The target is the ribosomal N-acetyltransferase YdaF, a bacterial enzyme, and the binder is an antibody Fv with a heavy chain (HC) and a light chain (LC). Every structure and every outcome below is computed by a structural model, so the effects are plausible but have not been tested in the laboratory. Residues are numbered sequentially along each chain as shown.

Target sequence: MPVPVLETPQLCLYPLVPEDAPAVQALFPQWGIVRFLSDVVPWPYPADGAQRFICDVVQPDVAAGRGWYWSIRHKRQPADLIGVISLHDREDENRGFWIAPPWQRQGLATQACACVTAFWFEVLQKPRLRVYKAIDNVASVKISEHSGMRQIGMTDKRYVSGVLPTQVWEITREEWMQLH

Starting design: VH: QVQLQQSDAELVKPGASVKISCKASGYEFTFHLMHWVKQKPEQGLEWIGYILPFNGNTKYNEKFKGKATLTADKSSSTAYMQLNSLTSEDSAVYFCKMRRPHYWGQGTTLTVSS VL: DIVMTQSQKFMSTSLGNRVSVTCKASQNIKKGLAWFQQKPGQSPKTLIYSASKRHSGVPDRFTGSGSGTDFTLTINNVQSEDLAEYFCQQYYNDPLTFGGGTKLEIK

A model of the two together, with the target as the first chain:
Amino acid sequence: MPVPVLETPQLCLYPLVPEDAPAVQALFPQWGIVRFLSDVVPWPYPADGAQRFICDVVQPDVAAGRGWYWSIRHKRQPADLIGVISLHDREDENRGFWIAPPWQRQGLATQACACVTAFWFEVLQKPRLRVYKAIDNVASVKISEHSGMRQIGMTDKRYVSGVLPTQVWEITREEWMQLH
Amino acid sequence: QVQLQQSDAELVKPGASVKISCKASGYEFTFHLMHWVKQKPEQGLEWIGYILPFNGNTKYNEKFKGKATLTADKSSSTAYMQLNSLTSEDSAVYFCKMRRPHYWGQGTTLTVSS
Amino acid sequence: DIVMTQSQKFMSTSLGNRVSVTCKASQNIKKGLAWFQQKPGQSPKTLIYSASKRHSGVPDRFTGSGSGTDFTLTINNVQSEDLAEYFCQQYYNDPLTFGGGTKLEIK
Repeated sequence: MPVPVLETPQLCLYPLVPEDAPAVQALFPQWGIVRFLSDVVPWPYPADGAQRFICDVVQPDVAAGRGWYWSIRHKRQPADLIGVISLHDREDENRGFWIAPPWQRQGLATQACACVTAFWFEVLQKPRLRVYKAIDNVASVKISEHSGMRQIGMTDKRYVSGVLPTQVWEITREEWMQLH
Repeated sequence: QVQLQQSDAELVKPGASVKISCKASGYEFTFHLMHWVKQKPEQGLEWIGYILPFNGNTKYNEKFKGKATLTADKSSSTAYMQLNSLTSEDSAVYFCKMRRPHYWGQGTTLTVSS
Repeated sequence: DIVMTQSQKFMSTSLGNRVSVTCKASQNIKKGLAWFQQKPGQSPKTLIYSASKRHSGVPDRFTGSGSGTDFTLTINNVQSEDLAEYFCQQYYNDPLTFGGGTKLEIK
């Protein structure tokens, strides 16, 4: 199934496509974005990093039905990519996102997360969603807390910024359904 | 605004089949579960099942497996319920119902009479 | 299957009064409960979802409370248009199940 366009009150979520690579390349290689992302992100970021990510990771994941990736766009400026949000069909780390710094702290990540989580549980009918959040990533932790997720554990995880204490958050389909 | 418009009342003979429609407007039909519910005065409300128009996936209450078949047409934003091998026990009002947000269709009365 | 019980089949009240309709689930459904209003000859109308969240356009005199197994719909300042049957429904687990209904009469 192709990745669908999704909407929130303020956002459009368009399938991430190779034509988005220049916008991602311009925005993503910022410490404020990558420091809490998995160390699979190369740092310093290569000049062709976004192109390789979309062509070599995103497109194969989508084709195999293992992943769904969206560009985040504000409805006031829909031509401008402001971030990426993704879902991953695997045991852990089922959702990831980043938003460019000028657009942060406006509730946009919360909207995008709520939107793709509804897609995960209602459309994809997955049984649970788990996310890993470094303790120091306070904004991301608050999204998990306020969305009805439960902290089920702690671990260490390797990020671009190093190994950090990390919370494991989970919500099951039944837990999500009763809140909506 | 969300609107679920169901097909008109049906009068049919035992043993026949019927197909009830539910046309949706005011939301993205493809991404929302469409439920079907049966109501009889003495037996109350019963959940029949749902369809997800995105991929056609269905789930049925065990009581209605073999009785009801749910389909959807994305191009017309219309969900359908077919009821087979009708008996007088199938006489009821049938509703389509959107799972989220929680909206109901106006209902379709089915009368099975010889 | 989760059994939903509305022990009061009929309730009578006067205009302006406060009335409470109760619903009990046979097992823990957390907040996965909705309340519907159905007037004679009409389709159901959703009042409350997620136990306590008011659906769009529903007057604030309708409130829902409870979690787990015991749930209440409260109607404050009952109006003549509140003459209806009220149903609870759990949507926590399949199959979805409904209470038997409570008919509210206004004397």

In the predicted starting pose, the antibody sits across two target helices, the N-terminal loop and the C-terminal end. HC Phe31 and Phe54 rest on nonpolar target residues, among them Met1, Pro4, Leu6 and Val123, while HC Leu52 touches Val123. HC Arg99 and Arg100 form salt bridges with target Glu122. On the light chain, Lys30 pairs with target Glu175, and Lys31, Ser50, Lys53, Tyr91 and Tyr92 gather around target Gln178, Leu179 and His180.

## Round 1: HC position 31

What happens when HC F31I swaps an aromatic ring in CDR-H1 for a smaller, branched aliphatic chain? The mutant is expected to be a stronger binder, and it becomes the best design so far. Phe31 touches target Pro4, Leu6 and Val123; Ile31 keeps Leu6 and Val123 and adds Cys115, Ala118 and Phe119. The compact side chain probably suits this nonpolar patch. The gain comes even though both arginine salt bridges to Glu122 disappear from the model.

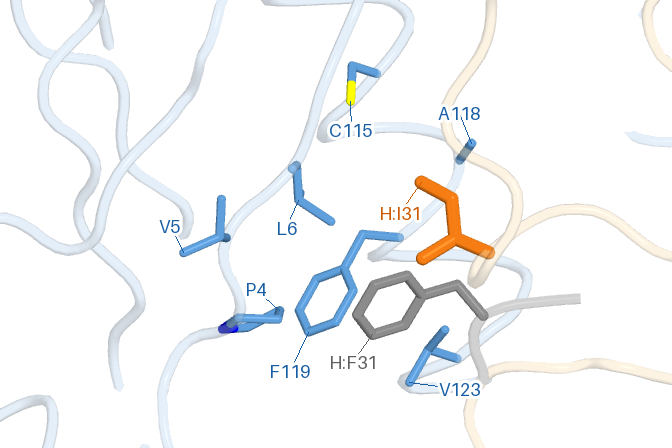
HC F31I with the old side chain in gray, the new one in orange and target residues, including Leu6, Ala118, Phe119 and Val123, in blue. Dashes in these pictures mark polar contacts in a single prediction; the text goes by what most predictions agree on, which may be fewer bonds.

## Round 2: HC positions 99 and 100

Can CDR-H3 give up both arginines, through HC R99E + HC R100V? The pair is expected to be a much weaker binder, so the best design so far stands. There, Arg99 touches Met177 and hydrogen-bonds to its backbone, while Arg100 lies against target Trp176 and His180. The mutant settles into no reliable pose, so its new contacts cannot be read. A likely reason is charge: two positive groups leave the neighborhood of target Glu122, and a negative one arrives.

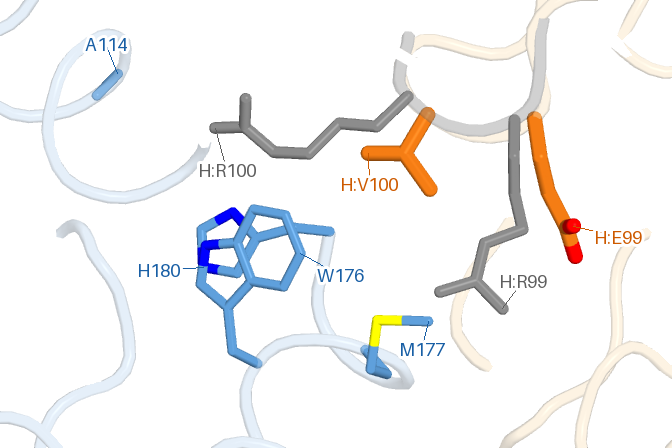
HC R99E and HC R100V laid onto the earlier design's pose, near target Trp176, Met177 and His180.

## Round 3: HC positions 33 and 100

What if HC L33N + HC R100W brings a polar side chain into CDR-H1 and an aromatic one into CDR-H3? This combination is expected to be a weaker binder and is set aside. Leu33 rests on target Glu122, which Asn33 only grazes. Trp100 keeps His180 but loses both Trp176 and Arg100's hydrogen bond to His180. Arg99 regains its salt bridge with Glu122, evidently without making up the difference. The shorter, polar Asn may simply offer less to pack, though the two mutations cannot be separated.

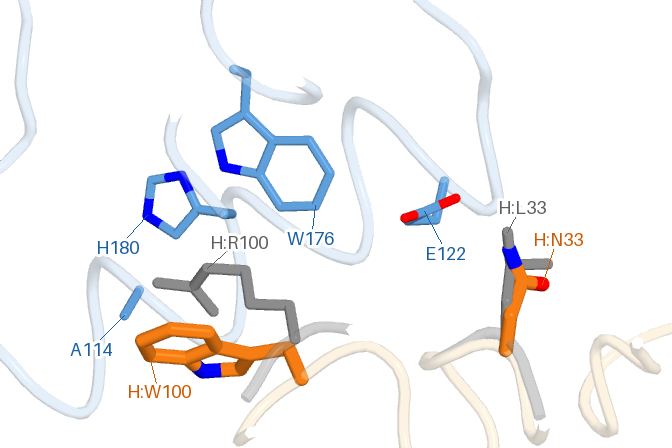
HC L33N and HC R100W beside target Glu122, Trp176 and His180.

## Round 4: HC position 28

Does HC E28T, which puts a smaller, uncharged side chain at the start of CDR-H1, hold the same ground? It is expected to be a weaker binder, and Glu28 stays. Both residues touch target Leu6 and hydrogen-bond to the backbone of target Glu7, but Thr28 no longer packs against Glu7 itself. Nearby, HC Ile31 loses Cys115 and Ala118. Thr's smaller size may account for the thinner contact.

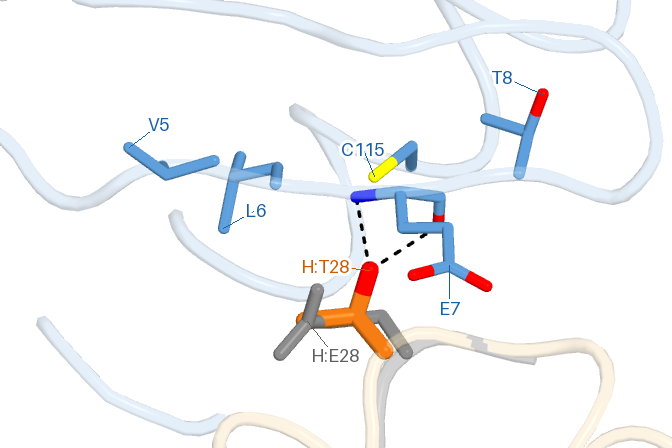
HC E28T near target Leu6, Glu7 and Cys115.

## Round 5: LC positions 29 and 49

Do two residues at the edge of the interface matter, when LC I29L + LC Y49H changes one in CDR-L1 and one in the framework? The double mutant is expected to be a weaker binder and is not kept. Position 29 brushes target Gln178 and position 49 brushes Leu179, both before and after. Elsewhere HC Arg99 regains its bonds to Glu122 and the His180 backbone, while Arg100 loses its hydrogen bond to His180. These contacts do not explain the drop.

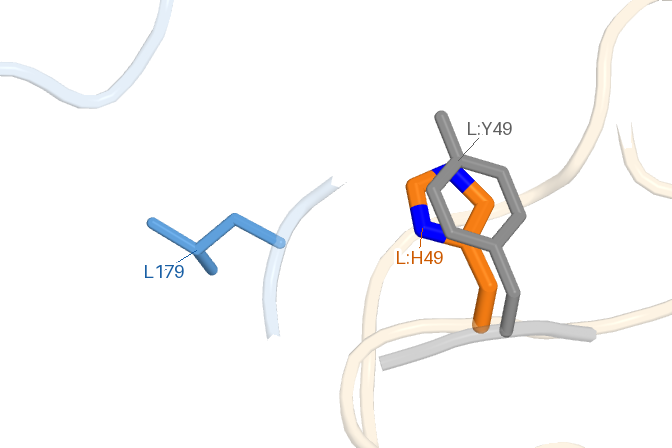
LC Y49H beside target Leu179.

## Round 6: HC positions 99 and 100

If both CDR-H3 arginines become nonpolar instead, as in HC R99L + HC R100L, does the loop still work? The prediction is a much weaker binder, and the arginines remain. Their contacts with target Met177, Trp176 and His180 have no dependable replacement, because the model finds no settled pose. Leucine has bulk but no charge, which suggests that grease alone does not substitute for arginine near acidic Glu122.

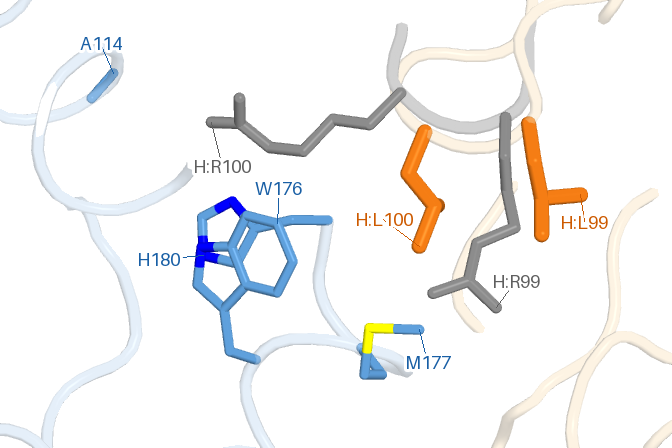
HC R99L and HC R100L laid onto the earlier design's pose, near target Trp176, Met177 and His180.

## Round 7: HC position 28 and LC position 30

What follows from trimming one side chain and reversing the charge of another, with HC E28A + LC K30D? Together they are expected to make a much weaker binder, and neither is adopted. Glu28 holds target Leu6 and Glu7, and LC Lys30 packs against Gln178; the mutant's own pose is too uncertain to interpret. Asp30 puts negative charge near target Glu174 and Glu175, where repulsion is a plausible cause, but Ala28 could share the blame.

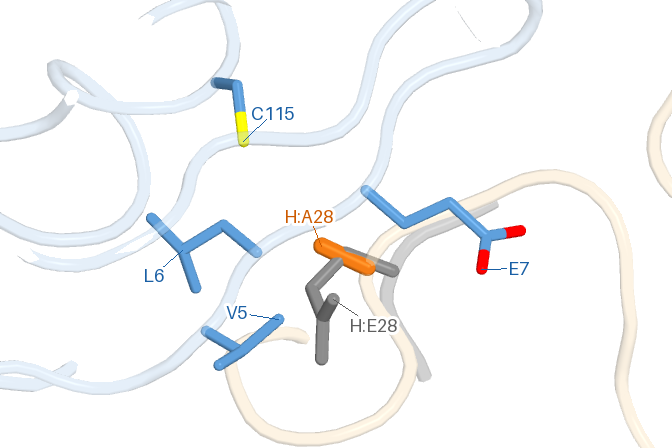
HC E28A near target Leu6, Glu7 and Cys115.

## Round 8: LC position 32

Is there room for a slightly larger residue in CDR-L1, as LC G32S proposes? The mutant is expected to be a weaker binder, so Gly32 stays. Both versions only skim target Gln178. LC Ser50 gains a hydrogen bond to the Leu179 backbone, while HC Arg99 no longer packs on Met177. Such small, mixed changes leave the result largely unexplained.

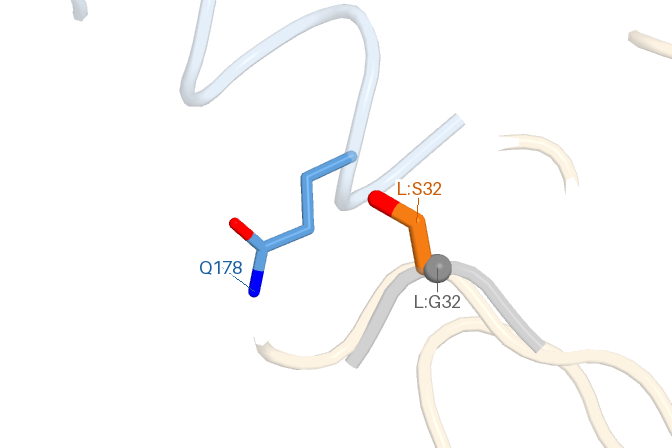
LC G32S beside target Gln178.

## Round 9: HC position 33 and LC position 32

How does the interface take HC L33V + LC G32Y, a slightly smaller residue in CDR-H1 and a far bigger one in CDR-L1? It is expected to be a much weaker binder, and the best design so far is unchanged. Leu33 packs on target Glu122 and Gly32 barely meets Gln178, but the mutant gives no trustworthy pose to compare. Tyr is vastly larger than Gly, so crowding is a reasonable guess; Val33's share is unknown.

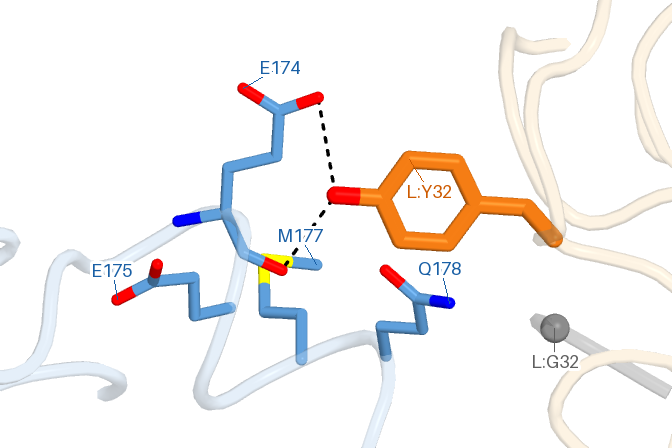
LC G32Y near target Glu174, Glu175, Met177 and Gln178.

## Round 10: HC positions 31 and 33

Would HC I31L + HC L33F, which keeps both CDR-H1 positions nonpolar but changes their shapes, serve as well? The pair is expected to be a much weaker binder and goes no further. Ile31 sits among target Leu6, Cys115, Ala118, Phe119 and Val123, with Leu33 against Glu122, and no firm pose replaces that arrangement. The larger Phe33 may crowd its surroundings, but Leu31 is not tested alone.

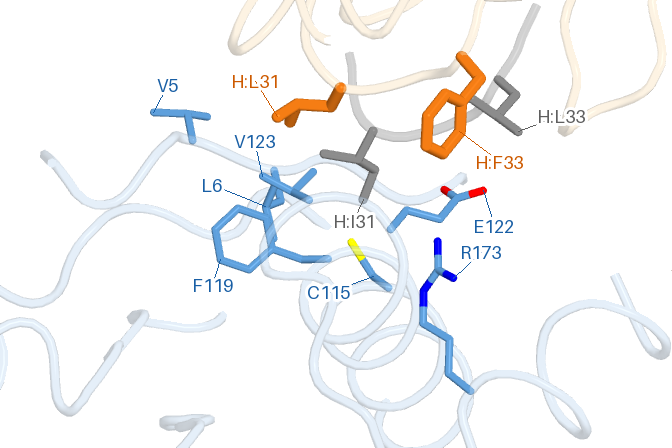
HC I31L and HC L33F near target Leu6, Phe119, Glu122 and Val123.

## Round 11: HC position 52

Leu52 in CDR-H2 only grazes target Glu122 and Val123, so can HC L52W fill more of the space? The mutant is expected to be a much weaker binder, and Leu52 stays. The model offers no settled pose for Trp52. Since this mutation stands alone, the loss belongs to it, and the bulk of the Trp ring is the likeliest problem.

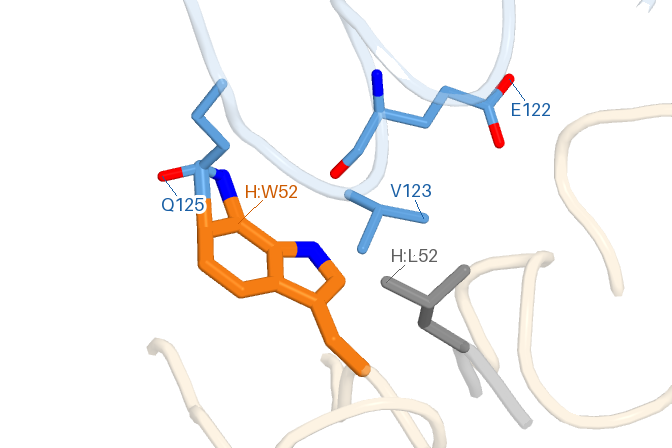
HC L52W near target Glu122, Val123 and Gln125.

## Round 12: HC position 52 and LC position 91

What if HC L52Q + LC Y91R makes CDR-H2 more polar and CDR-L3 positively charged? This, too, is expected to be a much weaker binder, and it is dropped. Tyr91 packs on target Gln178 and hydrogen-bonds to its backbone; the mutant has no reliable pose to show what Arg91 does. Arg lacks the aromatic ring of Tyr, which may matter here, but Gln52 could contribute equally.

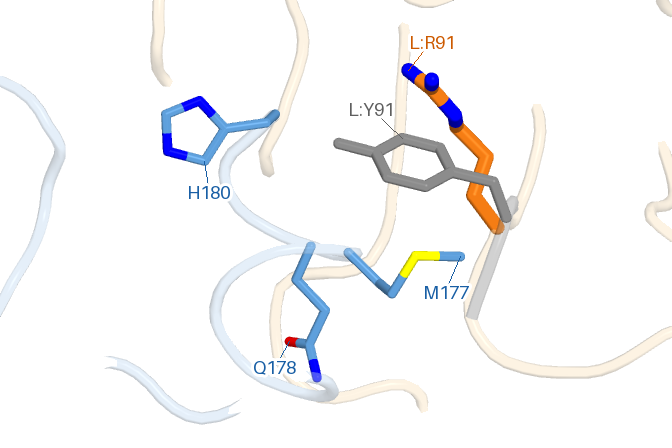
LC Y91R laid onto the earlier design's pose, near target Met177, Gln178 and His180.

## Round 13: HC positions 33 and 54

Can HC L33P + HC F54Y reshape CDR-H1 while adding a hydroxyl in CDR-H2? The double mutant is expected to be a stronger binder, and both changes are carried forward. The pose shifts. Tyr54 keeps target Met1 and Val123, loses Pro4 and Phe119, and hydrogen-bonds to the Pro2 backbone, which Phe's side chain cannot do. Pro33 barely touches Glu122, but HC Arg99 regains its salt bridge there and HC Tyr50 bonds to Gln125. In exchange, HC Glu28 and Ile31 let go of Leu6. The credit belongs to the pair.

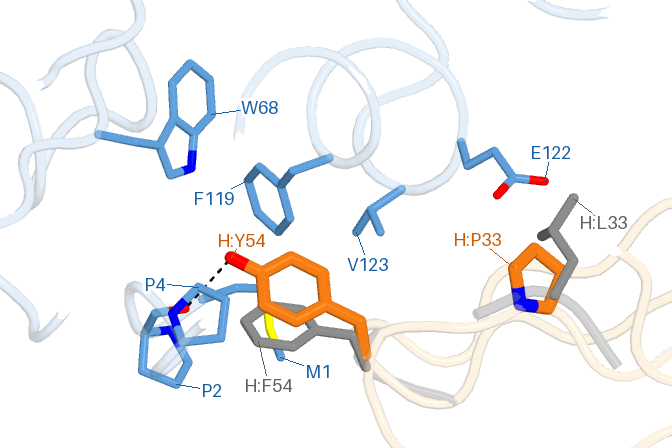
HC L33P and HC F54Y, with the old binder laid onto the new pose, near target Met1, Pro2, Glu122 and Val123.

## Round 14: HC position 52 and LC position 92

Does shrinking CDR-H2 and removing a ring from CDR-L3, by HC L52S + LC Y92L, cost anything? On the contrary, it is expected to be a stronger binder, and it becomes the best design so far. Ser52 only skims Val123, where Leu52 packs, while Leu92 holds the same target residues as Tyr92, Glu174 and Gln178. HC Tyr54 gains a hydrogen bond to Trp68 and contact with Leu124, and Pro33 now packs on Glu122. The smaller Ser52 may give its neighbors room, though HC Arg100 loses a salt bridge to Glu122 and the two mutations are not separated.

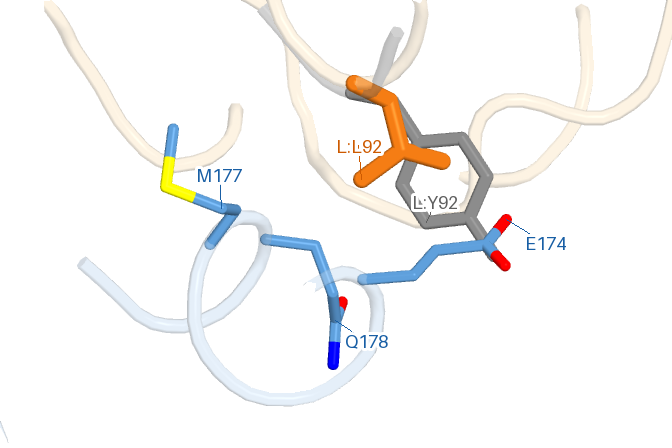
LC Y92L near target Glu174, Met177 and Gln178.

## Round 15: HC position 32

HC His32 has no steady contact with the target, so does HC H32Y help by creating one? Tyr32 does pack on target Glu122, yet the mutant is expected to be a weaker binder and His32 stays. LC Tyr91 also trades Met177 for His180. The contacts do not account for the loss, a reminder that an added contact is not always a gain.

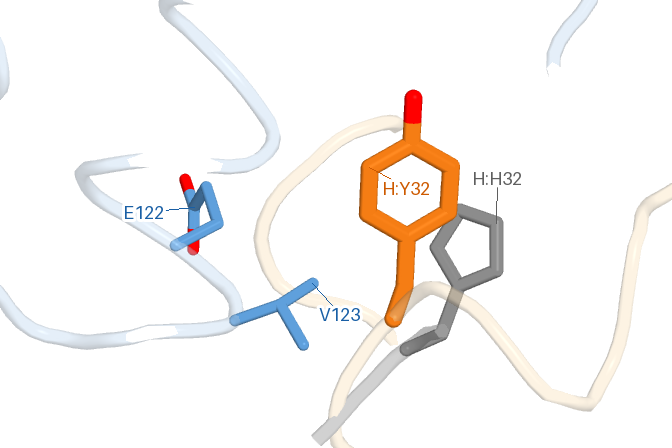
HC H32Y near target Glu122 and Val123.

## Round 16: HC position 100

Can an aromatic residue take over from arginine in HC R100Y? The mutant is expected to be a weaker binder, and Arg100 is retained. Tyr100 keeps target Trp176 and His180 and even adds Ala118 and Glu122. What it lacks is positive charge, which probably counts beside acidic Glu122 even though Arg100 shows no salt bridge in this pose.

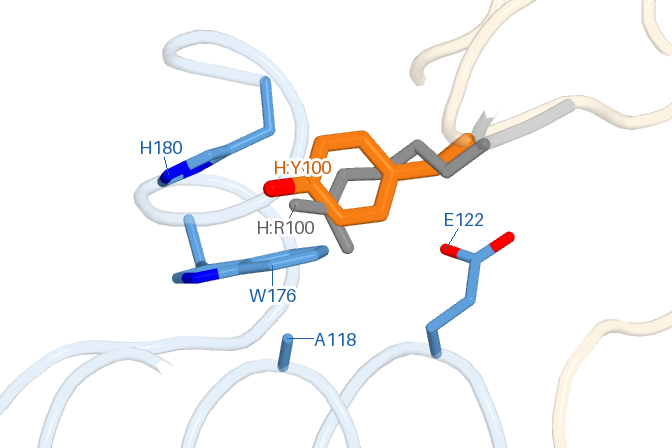
HC R100Y near target Ala118, Glu122, Trp176 and His180.

## The final design and its lessons

The overall best is the design from round 14, carrying HC F31I + HC L33P + HC L52S + HC F54Y + LC Y92L. It is expected to be a much stronger binder than the start.

Final design: VH: QVQLQQSDAELVKPGASVKISCKASGYEFTIHPMHWVKQKPEQGLEWIGYISPYNGNTKYNEKFKGKATLTADKSSSTAYMQLNSLTSEDSAVYFCKMRRPHYWGQGTTLTVSS VL: DIVMTQSQKFMSTSLGNRVSVTCKASQNIKKGLAWFQQKPGQSPKTLIYSASKRHSGVPDRFTGSGSGTDFTLTINNVQSEDLAEYFCQQYLNDPLTFGGGTKLEIK

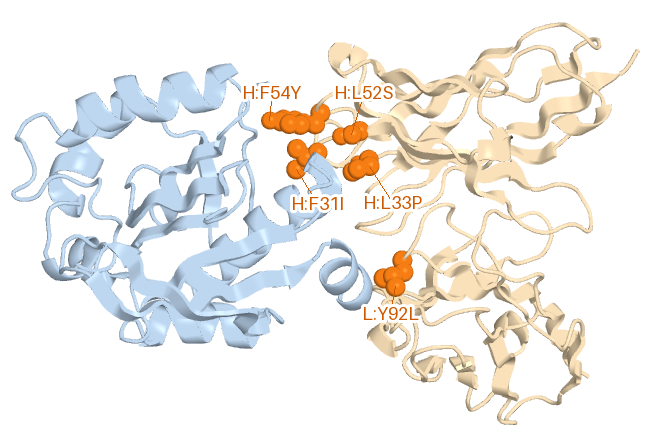
The whole final complex, with the target in pale blue, the binder in pale orange and the side chains that differ from the start as orange spheres.

The predictions favor a binder that matches this site's mixed character. Around target Met1, Pro4, Phe119 and Val123, HC position 54 appears to want an aromatic ring with a hydroxyl, and position 31 a compact, branched aliphatic chain. Near Glu122, HC positions 99 and 100 favor arginine: every replacement there scores as weaker, though position 99 is never changed alone. LC Lys30 pairs with target Glu174 in the final model, so positive charge seems sensible there and acidic residues look risky.

Space matters too. HC position 52 does not tolerate Trp, while Ser works in company with LC Leu92. LC position 32 is best left as Gly, and HC position 33 accepts Pro alongside Tyr54, whereas Asn, Val and Phe all appear in weaker combinations. LC Lys31, Ser50 and Lys53 supply hydrogen bonds along Gln178 and Leu179 and are never varied, so keeping them is the cautious choice. Above all, avoid stripping charge from CDR-H3 or adding bulk merely to gain contacts.